# Shaping a minibinder for a DUF669 protein

The target is a DUF669 domain-containing protein from Coriobacteriia, and the sequence shown may be just one domain of it.

Target sequence: MADNTELGEALDWDDEVSDEGGFTLLPAGTYPFEVAKVEKEYFEGSNKMAPCPRAAVTLNVLTDTGWVPLVDRLMLNTKTAWRVARFFESLGFEKEPNAEGKMVMRPHWNEIVGRQGWAKIKVRTYAKKDGGEGEANDVDTYLRPAEWPERPEPAQTSIPVHEQPAPAQPAHQSWDM

Starting binder, a helical design of 64 residues: MTPREANARHARFVRRLKRVARREGAARGRELKREYLAELRREGTRGLDLIGQKLEHIIRRAAQ

Computed backbone of the complex, before any changes:
């Protein structure tokens, strides 16, 4: 039984507090999002994946209760390159033929802030250090525009176009790919 | 308006929208959607195309 209500329960001044209970958990589902920022990281590796660069992409997910941030980390590794390509496709970027005629996705890391898409978001269960279970959201699947549940209406003319994208990342962060 | 206040208003609107679309049909829900989007537009709210897409999805699901 879920005991937490929209109103919450009062705490005493002496009560201990934790930041673990303050995170919003989204129900599994398909949500629109806007890219808020992207940051370079480096993954040091594990027994399952070699060290590699990693993009930490913050999505502003639009939910029934408003905007909720979600970070998705995209590994720049040959095993996971297809997911990176799917992410760019979900934002409307197109594959292009290479010299051999194979359709490939050019990286667009410095062009994604403010771009919009739809994604399936899931709930992942994980084991906590103290032996309990935790839940978190992950992006399950980025949707190509043809797969979106709703398409934008043509002529969204009341809003000046230059105000539509989210603020760009500072230009000093280079994503030359 | 603060982001908390905007989210609270949005949540209240979505609950009303679901109720209206379920009880009175999608056409009535779209009337509410248009009025809400117009209000947001007057306030300079960004992302209205995405908000409109999400609200249309909500209407279709609720009116089934």

The site spans target strands bearing Pro32, Phe33, Leu62, Trp67, Gln116 and Trp118, plus two loop stretches, Thr63 to Gly66 and Pro149 to Pro152. The binder faces it with helices 1 and 3.

Every structure and outcome here is a computer prediction, and no binding has been measured. Each mutant is built on and compared with the incumbent, the best design so far. All swaps are in the binder.

## Mutant 1

Q: How does R41F, in helix 2, compare with the starting design?

A: It ranks far lower. Arg41 only grazes target Ile159, yet with phenylalanine the binder cannot be placed reliably. So marginal a contact does not explain the drop, and the starting design remains the incumbent.

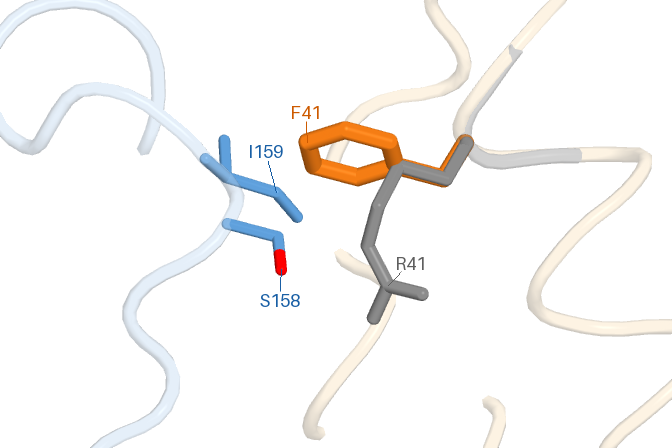
R41F, overlaid on the earlier pose, near target Ser158 and Ile159, with the old side chain gray, the new one orange and target residues blue. Each close-up shows one of several predicted models, with close polar atoms joined by dashes; the text follows the consensus of the predictions, so the two can differ.

## Mutant 2

Q: What happens when A6R in helix 1 is paired with H57Y in helix 3?

A: The pair ranks higher and becomes the incumbent. Position 6 has no lasting target contact before or after. His57 lies against target Trp118, Pro149 and Glu150; in a shifted pose, Tyr57 keeps the first two. A larger aromatic ring plausibly suits tryptophan and proline, but neither swap can be credited alone.

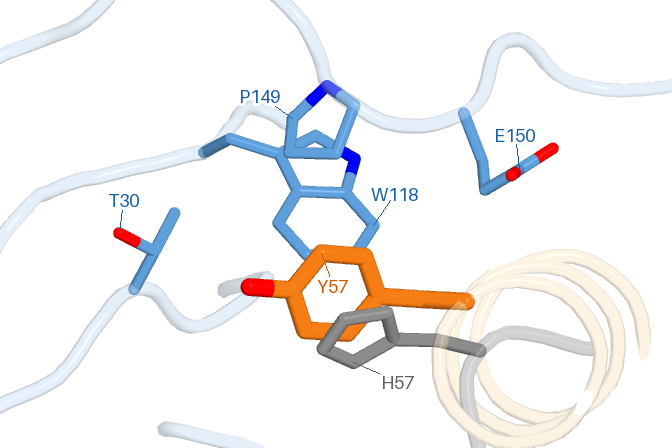
H57Y with target Thr30, Trp118, Pro149 and Glu150.

## Mutant 3

Q: How does Q53R fare in helix 3?

A: It ranks far lower and is discarded. Gln53 hydrogen-bonds to target Trp118 and rests against Arg151 and Pro152, whereas the mutant has no dependable pose. Glutamine's amide can accept a hydrogen bond from a tryptophan ring, which arginine's longer, charged side chain cannot do. That may be the difficulty.

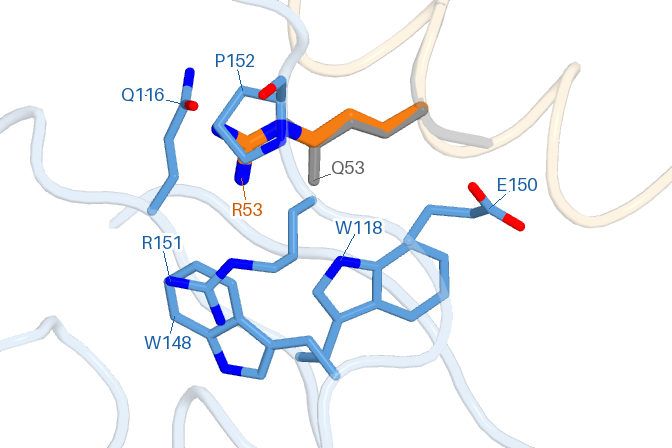
Q53R, overlaid on the earlier pose, with target Trp118, Glu150, Arg151 and Pro152.

## Mutant 4

Q: What does R46K do in the loop before helix 3?

A: It ranks about level, so the incumbent stays. Arg46 forms a salt bridge with target Glu34, while Lys46 finds no regular partner. The bridge apparently adds little, perhaps because water competes for both charges.

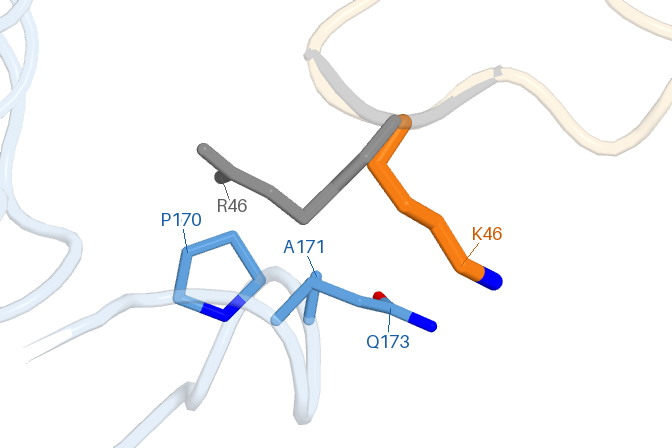
R46K, with the old binder overlaid on the new pose, near target Pro170, Ala171 and Gln173.

## Mutant 5

Q: Where does G52S, in helix 3, place the design?

A: It ranks higher and is carried forward. Neither residue touches the target consistently, and binder Asp49 loses its hydrogen bond to target Gln116, so contacts do not account for the gain. Serine is less flexible than glycine and may steady the helix.

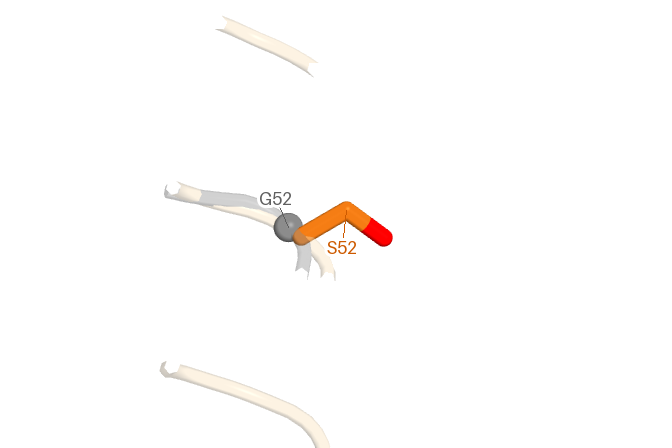
G52S, with no target residue close enough to draw.

## Mutant 6

Q: What is the result of combining Q53R and Y57L in helix 3?

A: This mutant ranks far lower and is dropped. Arg53 merely brushes target Trp148, giving up glutamine's hydrogen bond to Trp118 and its packing along Glu150 to Pro152. Leu57 keeps tyrosine's partners, Trp118 and Pro149. Binder Glu56 no longer sits close to the like charge of target Glu150. Suspicion falls on Arg53, though leucine's own effect is unknown.

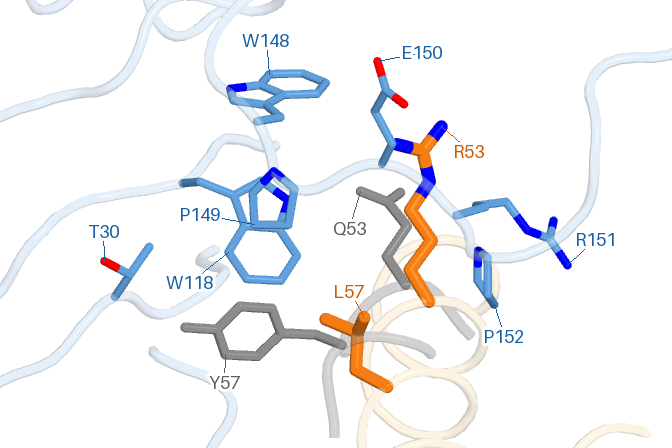
Q53R and Y57L with target Trp118, Trp148 and Pro149 to Pro152.

## Mutant 7

Q: How does V14N, in helix 1, rank?

A: Far lower, leaving the incumbent in place. Val14 packs against target Asp64, and Asn14 hydrogen-bonds to that residue's backbone instead. Meanwhile binder His10 loses its hydrogen bond to the Thr63 backbone and its packing on Gly66. The new bond seems a poor trade for nonpolar packing and a well-seated neighbor.

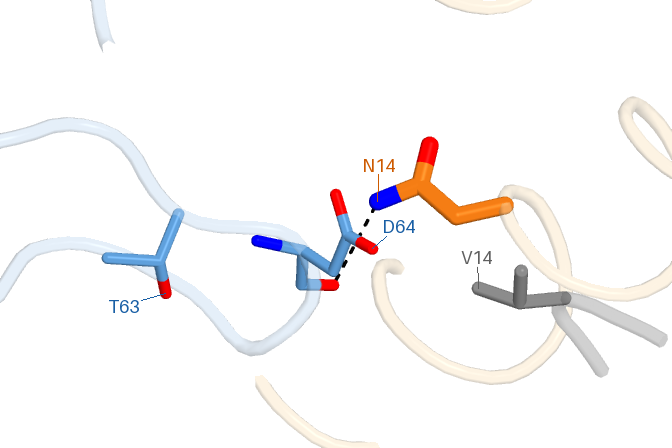
V14N with target Thr63 and Asp64.

## Mutant 8

Q: What follows from A11V in helix 1?

A: The design ranks far lower, and the swap is set aside. Ala11 rests on target Thr65, but with valine no trustworthy pose emerges. Valine branches right beside the backbone, which is awkward in a helix and might disturb the fit to this loop.

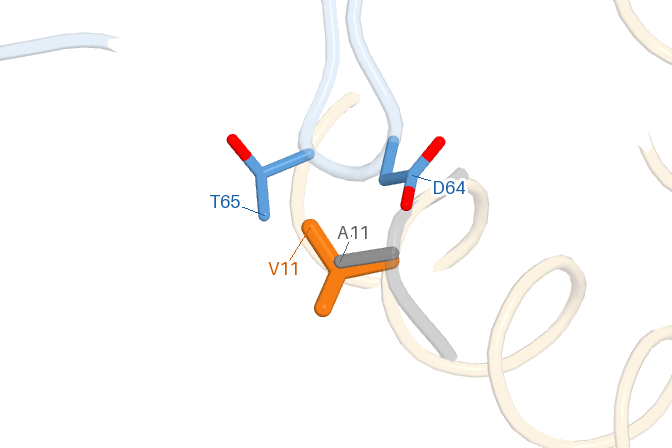
A11V, overlaid on the earlier pose, with target Asp64 and Thr65.

## Mutant 9

Q: How does Q53R do alone, now that the incumbent carries Ser52?

A: It again ranks far lower and is not kept. The pose moves, and Arg53 packs against target Trp148, Arg151 and Pro152, without glutamine's hydrogen bond to Trp118 or its contact with Glu150. Binder Glu56 leaves Glu150 for Pro152, and binder His10 reaches Leu62. These new contacts evidently do not compensate, and Q53R alone is enough to produce a drop like that of mutant 6.

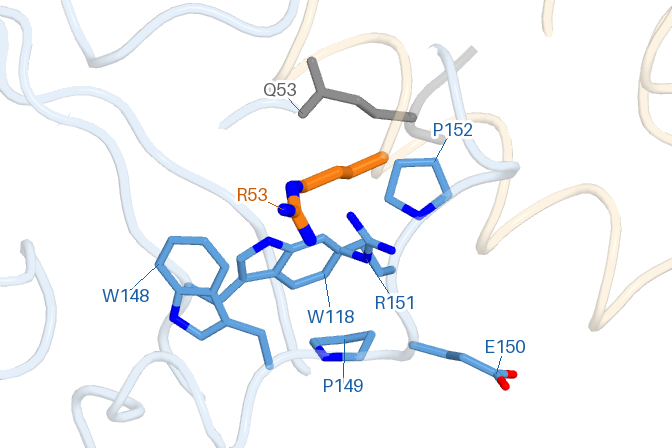
Q53R with target Trp118, Trp148 and Pro149 to Pro152.

## Mutant 10

Q: What is the effect of Y57D in helix 3?

A: The mutant ranks lower, so tyrosine stays. Tyr57 covers target Trp118 and Pro149. Asp57 still touches Trp118 but loses the proline and brings a negative charge near Glu150. Reduced packing and repulsion probably both contribute.

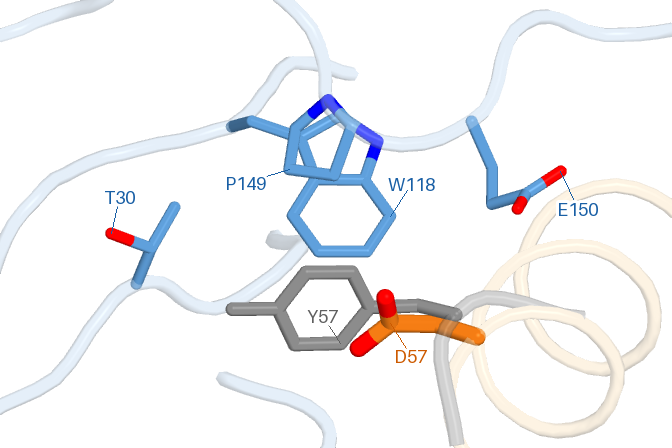
Y57D with target Thr30, Trp118, Pro149 and Glu150.

## Mutant 11

Q: How does K54F, in helix 3, measure up?

A: It ranks higher and takes over as the incumbent. Lys54 packs on target Pro32, Leu62 and Thr63 and forms a salt bridge with Asp64. Phe54 lies against all of these without the bridge, and binder His10 gains contact with Leu62. The proline and leucine offer a nonpolar surface, where a ring likely gains more than the lost charge pair provided.

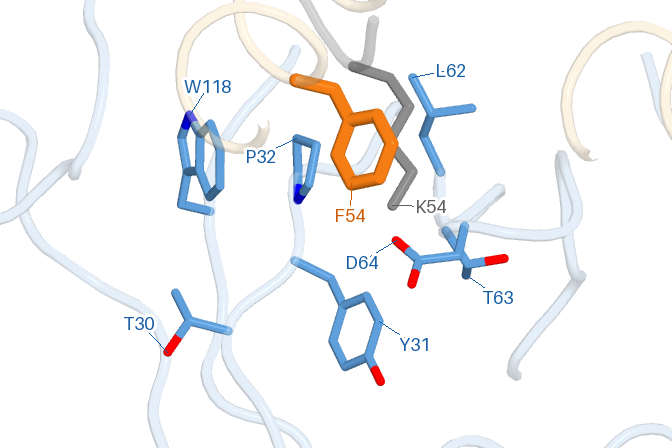
K54F with target Pro32, Leu62, Thr63, Asp64 and Trp118.

## Mutant 12

Q: What comes of N7D in helix 1?

A: It ranks far lower and is rejected. Asn7 sits against target Gly66 and hydrogen-bonds to the Trp67 backbone; with aspartate, the pose becomes uncertain. The side chains are similar in shape, so the added charge or the loss of a hydrogen-bond donor is the likely cause.

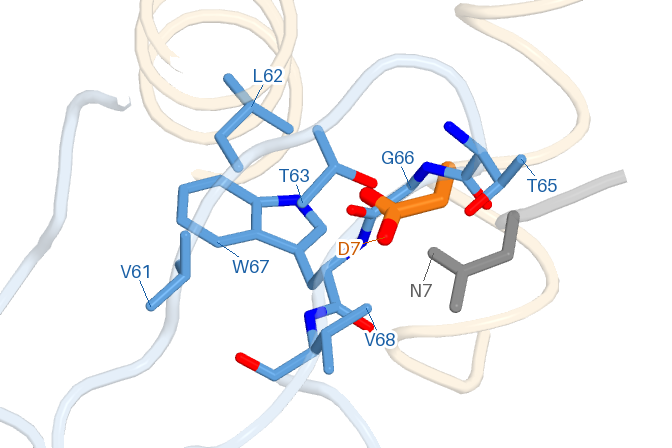
N7D, overlaid on the earlier pose, with target Thr65, Gly66 and Trp67.

## Mutant 13

Q: Where does H10Y, in helix 1, rank?

A: Roughly even with the incumbent, which is retained. Tyr10 keeps histidine's packing on target Leu62 and Gly66 and its hydrogen bond to the Thr63 backbone, and adds Asp64 and Thr65. However, binder Asn7 loses its hold on Gly66 and Trp67, and binder Phe54 exchanges Asp64 for Trp118. Gains and losses may cancel.

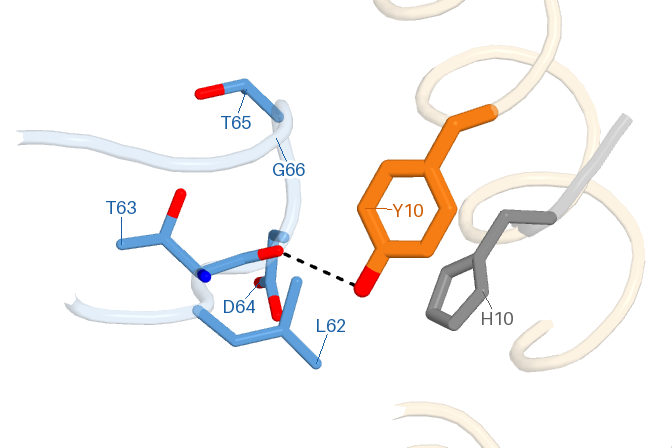
H10Y with target Leu62 to Gly66.

## Mutant 14

Q: How do N7F in helix 1 and R41K in helix 2 fare together?

A: They rank lower, and neither is kept. Phe7 leans on target Trp67 but lacks asparagine's backbone hydrogen bond and Gly66 contact. The pose shifts, binder His10 leaves Leu62, and binder Asp49 regains its bond to Gln116. Position 41 makes no stable target contact with either residue, so Phe7 is the likelier cause, although the swaps are not tested separately.

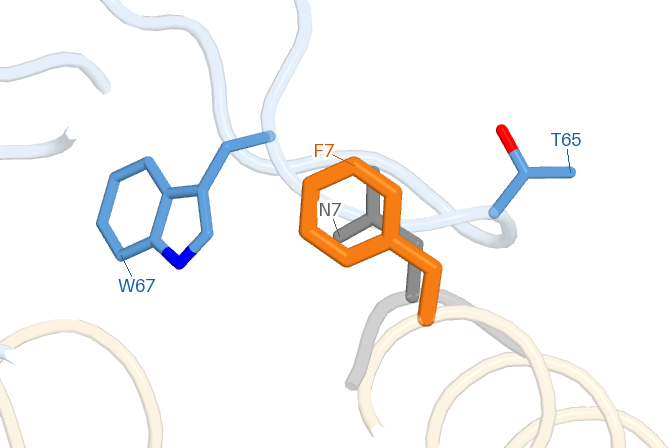
N7F, with the old binder overlaid on the new pose, near target Thr65 and Trp67.

## Mutant 15

Q: What does E56D do in helix 3?

A: The ranking is essentially unchanged, and Glu56 stays. Both acids sit against target Glu150, close to its negative charge. Shortening the side chain leaves that pairing intact, so it cannot show whether removing the charge would help.

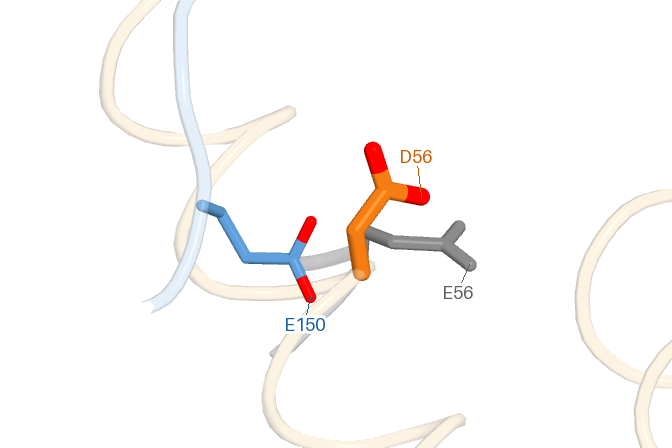
E56D with target Glu150.

## Mutant 16

Q: How does R34N, in helix 2, compare?

A: It ranks about the same and is not adopted. Neither side chain at binder position 34 engages the target consistently. The salt bridge between binder Arg46 and target Glu34 reappears without evident benefit, in keeping with mutant 4.

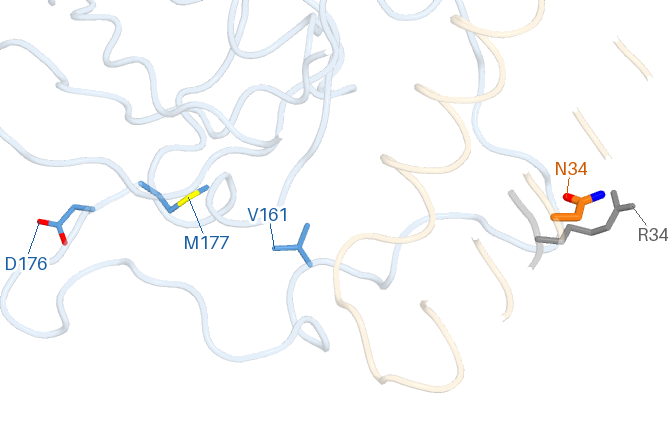
R34N near target Val161, Asp176 and Met177.

## Mutant 17

Q: What happens with A11Y in helix 1?

A: It ranks on a par with the incumbent, so alanine stays. Tyr11 rests on target Thr65 as Ala11 does, and binder Arg46 again pairs with target Glu34. Size alone therefore seems not to explain the drop with valine. Branching beside the backbone, which tyrosine lacks, fits better, though the two swaps are made on different incumbents.

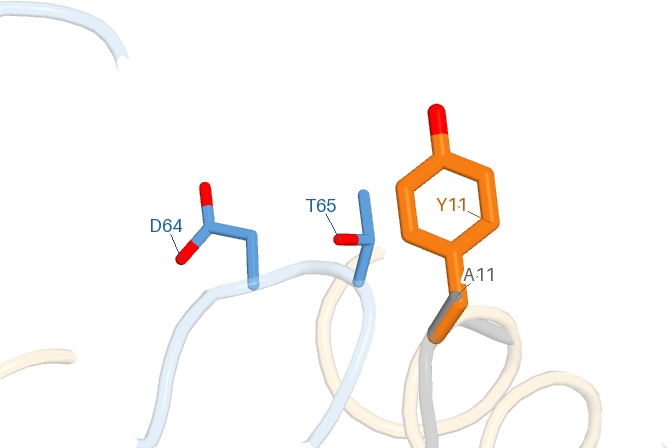
A11Y with target Asp64 and Thr65.

## The resulting design

The best design overall is mutant 11, which carries A6R, G52S, K54F and H57Y. It ranks far higher than the start, and its interface is predicted with confidence.

Final sequence: MTPRERNARHARFVRRLKRVARREGAARGRELKREYLAELRREGTRGLDLISQFLEYIIRRAAQ

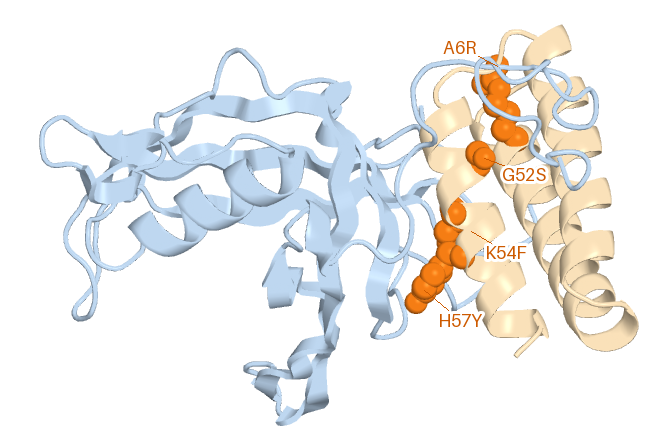
The whole final complex, with the target pale blue, the binder pale orange and the side chains that differ from the start as orange spheres.

## What this target wants

On binder helix 3, the predictions favor nonpolar packing around a well-placed amide. Leu50 and Ile51 cover the patch around target Trp67, phenylalanine at 54 meets Pro32 and Leu62, Gln53 hydrogen-bonds to Trp118, and tyrosine at 57 lies on Trp118 and Pro149. Serine is preferred to glycine at 52, perhaps for the helix's own stability.

On binder helix 1, they favor a close fit to the target's Thr63 to Gly66 loop and adjoining Trp67: a neutral amide at 7, a ring capable of hydrogen bonding at 10, alanine or tyrosine at 11, and nonpolar valine at 14.

Binder Lys18 and Arg60 keep salt bridges to target Asp64 and Glu150, though their worth is untested, while the bridges from positions 46 and 54 appear dispensable. For predicted binding, avoid arginine at 53, aspartate at 7 or 57, valine at 11, asparagine at 14 and phenylalanine at 41, and be wary of phenylalanine at 7.